Client: What is the target, and where is its site?

Consultant: It is the DNA repair protein RecN from Sphaerochaeta sp., possibly just one domain of it. The site spans several beta strands, nearby loops and part of a helix.

Client: The target sequence is MLRSKRREAAQRLQREVEERLKSLGMKEARFSILFQEIEPGPSGADEVSFAICANPGLPMRSIKDVASGGELSRIMLAVKTSLAESDSIPTLIFDEVDAGIGGSVALSVAQQLVHLGRTHQVIVITHLASIASKADTQFVVSKDIRNQMSYSTIRIVKGSERQKEIARMLSGDDNSPESLEHAKKLLQETP

The starting design, a 65-residue minibinder, is MFFSEIIDVKGLDPDEQTKAILFAVAEMKSDPELYALSDDGGEPPVYQAERISDDKIRVEAFRSN

A model of the two together, with the target as the first chain:
Amino acid sequence: MLRSKRREAAQRLQREVEERLKSLGMKEARFSILFQEIEPGPSGADEVSFAICANPGLPMRSIKDVASGGELSRIMLAVKTSLAESDSIPTLIFDEVDAGIGGSVALSVAQQLVHLGRTHQVIVITHLASIASKADTQFVVSKDIRNQMSYSTIRIVKGSERQKEIARMLSGDDNSPESLEHAKKLLQETP
Amino acid sequence: MFFSEIIDVKGLDPDEQTKAILFAVAEMKSDPELYALSDDGGEPPVYQAERISDDKIRVEAFRSN
Repeated sequence: MLRSKRREAAQRLQREVEERLKSLGMKEARFSILFQEIEPGPSGADEVSFAICANPGLPMRSIKDVASGGELSRIMLAVKTSLAESDSIPTLIFDEVDAGIGGSVALSVAQQLVHLGRTHQVIVITHLASIASKADTQFVVSKDIRNQMSYSTIRIVKGSERQKEIARMLSGDDNSPESLEHAKKLLQETP
Repeated sequence: MFFSEIIDVKGLDPDEQTKAILFAVAEMKSDPELYALSDDGGEPPVYQAERISDDKIRVEAFRSN
């Protein structure tokens, strides 16, 4: 009935997700969409689940059972990007997507987030300058004291203030000419 | 698991609305009562926001599929 169309769509999704995972630092990852017969219900007789194997030789596991938050976040980024088909889409928020990565993988994560941002509002919590520099709007969270009370505040950074914040994220020193120039280059690069 | 908060964004421009969403997420992440109820698999929550009226946005935290 609809099973052959579901299997064909699943194969396309599996290939697309696996290709994206390679860019996100998971070169050996296998991704599968599993169809299991269950009791008939409003959505039909099949249950769909996602399984992942991050490394060769390990068994496929449900993504619900993946223990690493950084890997799960990157898997979800790849899946959500591959499924982005509607203009009426909720905001997606990614935390820990930068866990345990840097360099070219961090750039690939940033590019995937920019791509997803064409169809979703994407909010990313990150400590990496290479990711933050690609955002349309950058917020900085701070602990402040007002009326002798400590609280968190959030401000938007733009222009030279944003350049200084990116430089601080790169090296912790927002006054170094080298860090400021590197920040300027990151902010000038297209996604 | 599912946590939900409705925030009032009346009179806020888009950047201020995003800031309000971020503040709601930060409060959810810092609430140990909410995280104690999610100790069943170690998955990080997935956060999302959805506009429910001109003045209201729902911010949600739940485990991903």

What can we know about the pair?

Consultant: Every structure and binding effect here is computed, and none is measured. The starting design, our first incumbent, has no reliable predicted placement on the target.

Client: Tell me whether E43R affects how the binder binds the target.

Consultant: It doesn't appear to in the predictions. The substitution reverses a charge in a binder loop, but neither version settles into a trustworthy pose, so there are no contacts to compare. We keep E43.

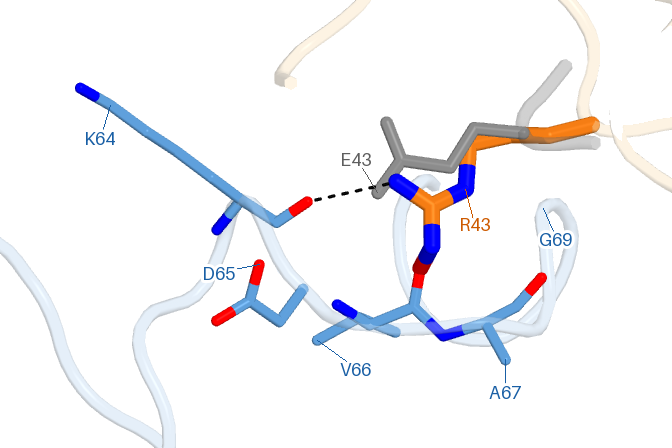
E43R near target K64, D65, V66, A67 and G69, with the old binder overlaid on the new pose, the old side chain gray, the new one orange and target residues blue. Throughout, dashed lines are the polar contacts of just the one model drawn; the discussion ignores those that don't recur across predictions.

Client: Does the Y47D variant bind less well than the incumbent?

Consultant: No, it is predicted to bind better, and it becomes the incumbent. A credible pose emerges, with D47 in the binder's loop resting against target I93 and forming a backbone-to-backbone hydrogen bond with it. That bond needs no particular side chain, so it doesn't explain the advantage over tyrosine.

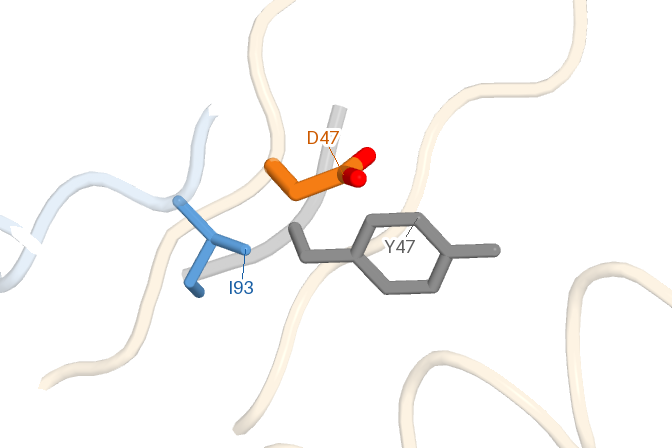
Y47D beside target I93.

Client: Should I expect P45S, in the same loop, to boost binding?

Consultant: Yes, a boost is predicted, and we carry it forward. P45 lies against target I63, L72 and M76, whereas serine only grazes M76 and K80. Binder P44 trades target F50 and M76 for I63 and K64, and binder E43 reaches target S49. Removing a rigid proline may let the loop settle more comfortably.

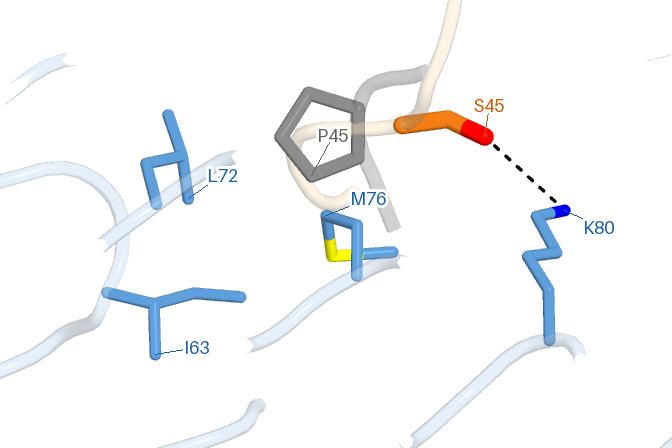
P45S with target I63, L72, M76 and K80.

Client: Tell me whether K19Y affects binding.

Consultant: It seems to: predicted binding weakens, so K19 stays. From the binder's first helix, lysine lies along target F139 and I154 and hydrogen-bonds to the I154 backbone. Tyrosine keeps only the nonpolar contact with I154, and binder L22 loses its hold on that residue. A flexible chain with a polar tip probably fits here better than a stiff ring.

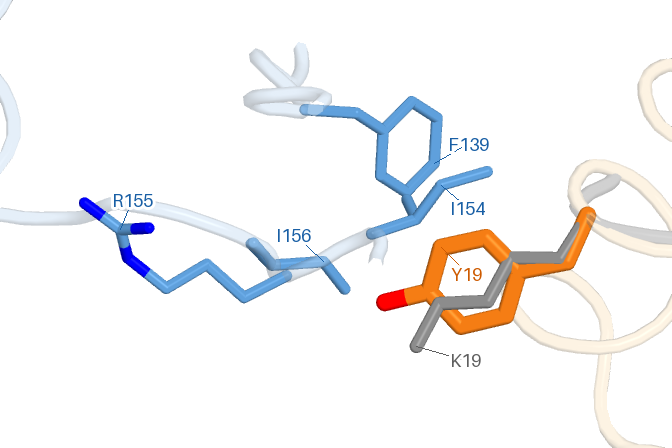
K19Y with target F139, I154, R155 and I156.

Client: Does the T18Y variant bind less well than the incumbent?

Consultant: Yes, far less well in the model, and we keep T18. This helix threonine hydrogen-bonds to target Q121 while nestling against I123 and F139. With tyrosine, the binder has no dependable pose at all. Both side chains carry a hydroxyl, so I infer that the ring is too large for the space.

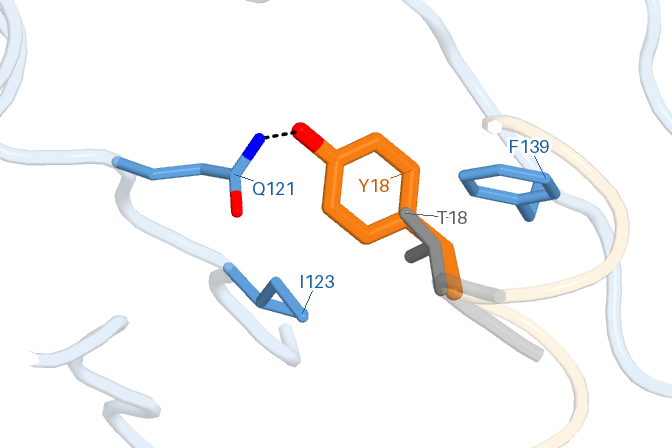
T18Y with target Q121, I123 and F139.

Client: Should I expect Q48T to boost binding?

Consultant: No, expect a decline, so Q48 remains. On the binder's second strand, glutamine leans on target L92, while threonine merely brushes P90, T91, L92 and I93. Threonine generally suits strands, but it may be too short here.

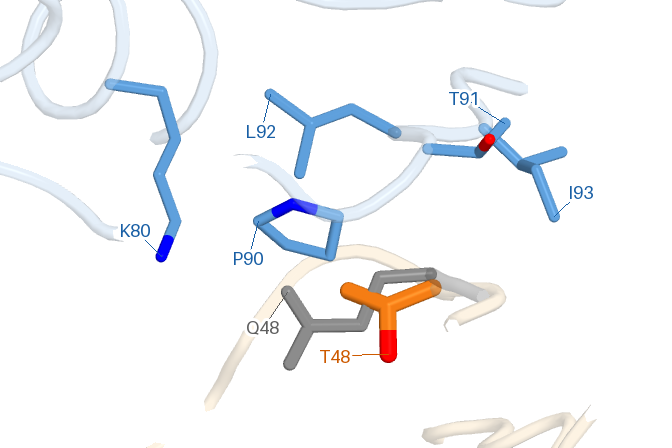
Q48T with target K80, P90, T91, L92 and I93.

Client: Tell me whether L22M affects binding.

Consultant: It doesn't appear to; predicted binding is about the same, and L22 stays. Both side chains reach from the helix to target I123 and I154, as befits similarly sized hydrophobic residues. Binder Q48 loses target L92, and binder E50 its hydrogen bond to target S88, at no evident cost.

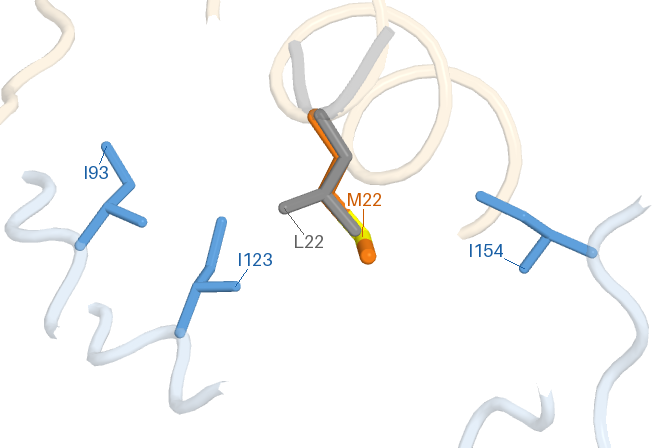
L22M with target I93, I123 and I154.

Client: Does the Q48N variant bind less well than the incumbent?

Consultant: Yes, less well by prediction, so we retain glutamine. Asparagine gives up target L92 and only skims I93. The pose shifts: binder K29 gains a salt bridge to target D95, but binder K19 loses its bond to the target's I154 backbone. Both shorter replacements fare worse, suggesting that reach matters, though the L92 contact alone can't explain it, since L22M loses that harmlessly.

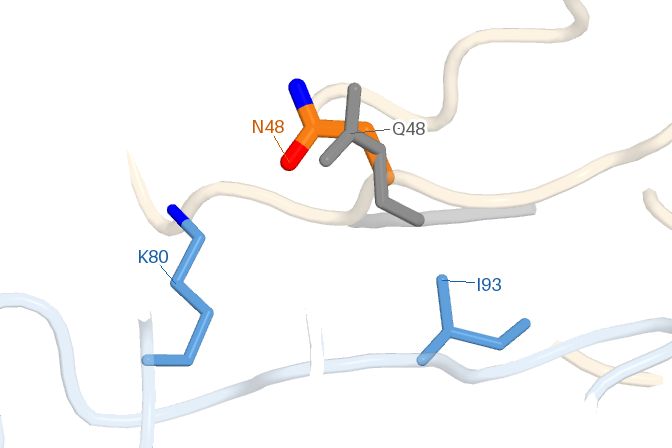
Q48N near target K80 and I93, with the old binder overlaid on the new pose.

Client: Should I expect D47F to boost binding?

Consultant: No, expect essentially no change, and D47 stays. Phenylalanine preserves both the backbone bond and the contact with target I93. The pose shifts, pairing binder K29 with target D95 but bringing binder E43 near the like-charged target E96. Apparently position 47 needs neither a negative charge nor a small side chain, which leaves the earlier gain over tyrosine unexplained.

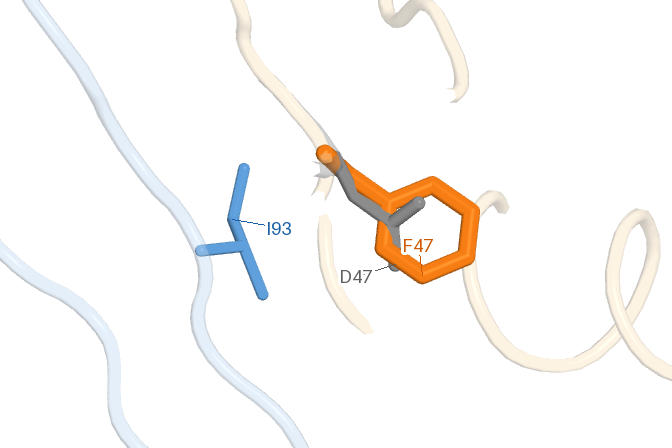
D47F beside target I93.

Client: Tell me whether A49Q affects binding.

Consultant: It seems to: modelled binding weakens, and we keep alanine. A49, on the second strand, shares a backbone-to-backbone hydrogen bond with target T91. Glutamine still bonds to the T91 backbone and adds contact with T91 and I93, but the binder shifts, and its K19 loses the bond to target I154. A small residue probably allows a better strand pairing.

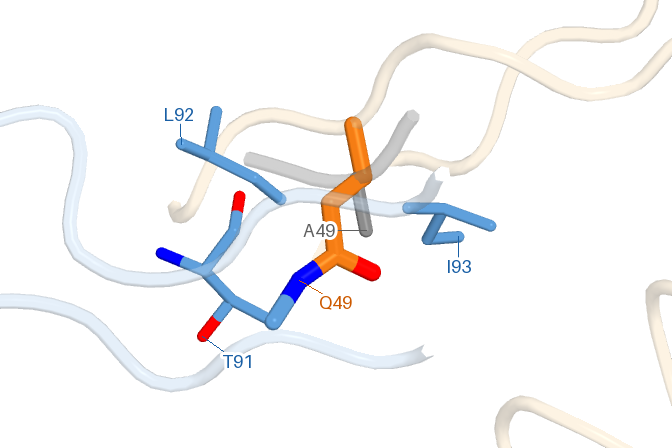
A49Q with target T91, L92 and I93, with the old binder overlaid on the new pose.

Client: Does the P44E variant bind less well than the incumbent?

Consultant: Yes, it is predicted to be far worse, so P44 is kept. This loop proline sits against target I63, K64 and L72. Glutamate exchanges those for a salt bridge with target K80, and binder V46 loses target L92. An exposed charge pair may be poor compensation for proline's nonpolar surface and its restraint on the loop.

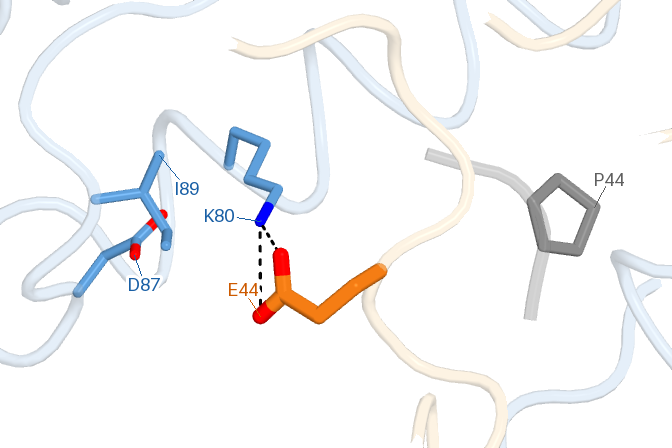
P44E near target K80, D87 and I89, with the old binder overlaid on the new pose.

Client: Should I expect G42E to boost binding?

Consultant: No, expect a decline; G42 remains. Either residue makes only glancing contact with target K64, so the added charge finds no firm partner. Meanwhile binder V46 loses target M76, and binder Q48 loses target L92. The loop may need a backbone shape that glycine adopts more easily.

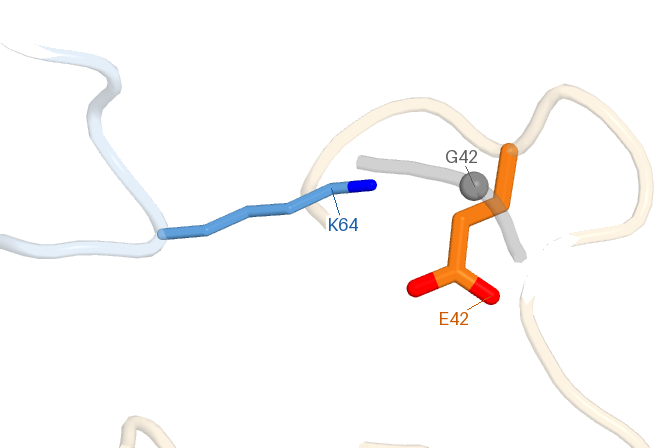
G42E beside target K64.

Client: Tell me whether A26L affects binding.

Consultant: It seems to: predicted binding improves, making this design the incumbent. Alanine has no lasting target contact, whereas leucine extends from the helix to target V141. Binder L22 moves from target I123 to I125, while binder I21 takes up I123 and binder V25 meets target I93. The larger side chain seems to complete a hydrophobic face against the target's sheet.

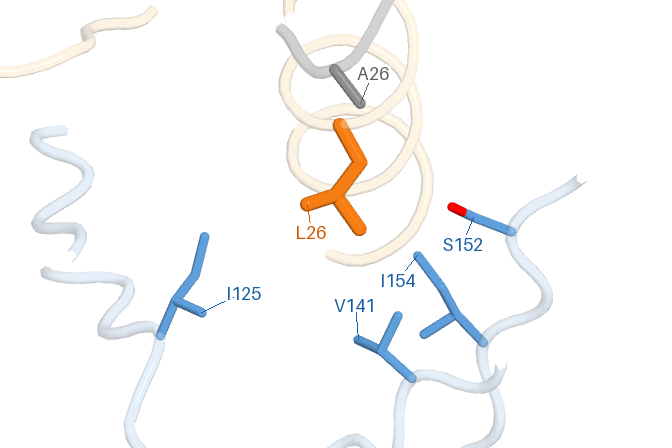
A26L with target I125, V141, S152 and I154.

Client: Does the F62L variant bind less well than the incumbent?

Consultant: No, it is computed to bind better, and we adopt it. Neither residue, on the binder's third strand, steadily touches the target, so the effect is presumably indirect, perhaps through the binder's own packing. Binder E27 gains hydrogen bonds to target S152, and binder S45 to target K80, although binder G41 and P44 lose their respective contacts with target K64 and I63.

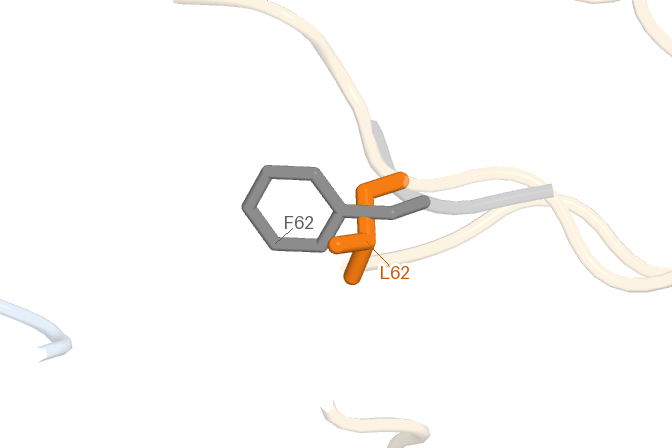
F62L, with no target residue close enough to be drawn.

Client: Should I expect E27P to boost binding?

Consultant: No, expect a steep decline, so E27 stays. Glutamate hydrogen-bonds to the side chain and backbone of target S152; proline makes no steady contact. The pose shifts, and binder L22 slips from target I125 back to I123. Proline also disrupts helices, so lost bonds and a distorted backbone may both contribute.

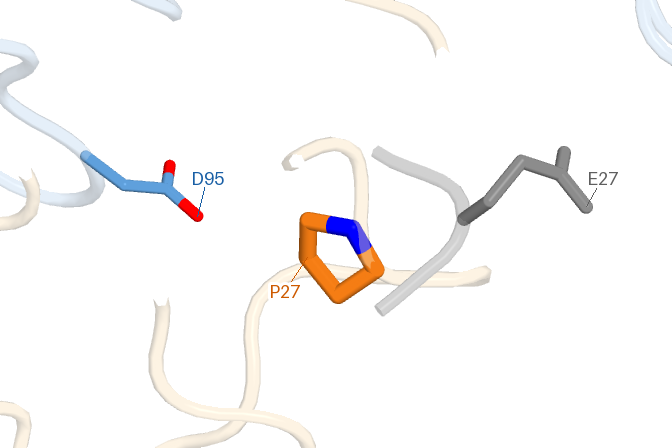
E27P near target D95, with the old binder overlaid on the new pose.

Client: Tell me whether L22F affects binding.

Consultant: It seems to: predicted binding weakens sharply, and we keep leucine. L22 fits against target I125, F139 and I154. Phenylalanine retains I125 and I154 but swaps F139 for V141, and binder F23 and E27 both lose target S152. Since methionine is tolerated in an earlier design, the likely problem is a bulky, rigid ring keeping the helix from seating properly.

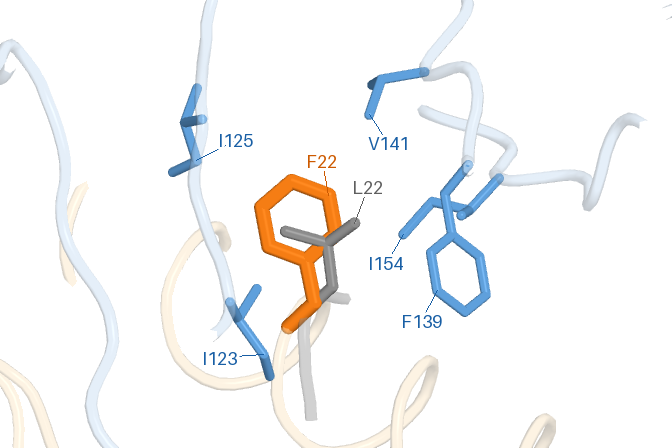
L22F with target I123, I125, F139, V141 and I154.

Client: Which design is best overall?

Consultant: The one carrying Y47D+P45S+A26L+F62L, which has a confidently modelled interface and is predicted to bind far better than the start. Its sequence is MFFSEIIDVKGLDPDEQTKAILFAVLEMKSDPELYALSDDGGEPSVDQAERISDDKIRVEALRSN

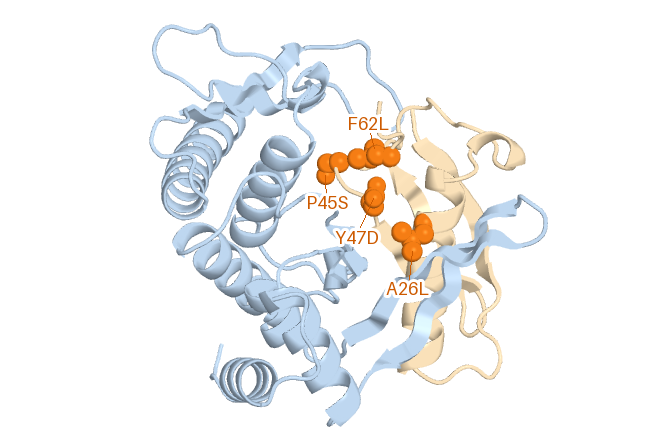
The whole final complex, with the target pale blue, the binder pale orange and the side chains that differ from the start as orange spheres.

Client: What does this target want from a binder?

Consultant: The predictions favor a helix with a hydrophobic face against the target's sheet. Binder I21, L22, F23, V25 and L26 together cover target I93, I123, I125, F139, V141 and I154. Position 22 suits leucine or methionine, and 26 prefers leucine to alanine. Polar residues border that face: compact T18 bonds to target Q121, E27 bonds to target S152, flexible K19 lies along target F139 and I154, and D15 touches target I156.

They also favor backbone pairing of binder positions 47 and 49 with target I93 and T91. Aspartate or phenylalanine serves at 47, with small alanine at 49 and glutamine between them. The preceding loop does best with G42, P44, S45 bonding to target K80, and V46 against target M76. Away from the interface, leucine is preferred to phenylalanine at 62.

The predictions argue against aromatic rings at binder positions 18, 19 and 22, proline at 27 or 45, shorter side chains at 48, glutamine at 49, and glutamate at 42 or 44, even where it offers a salt bridge.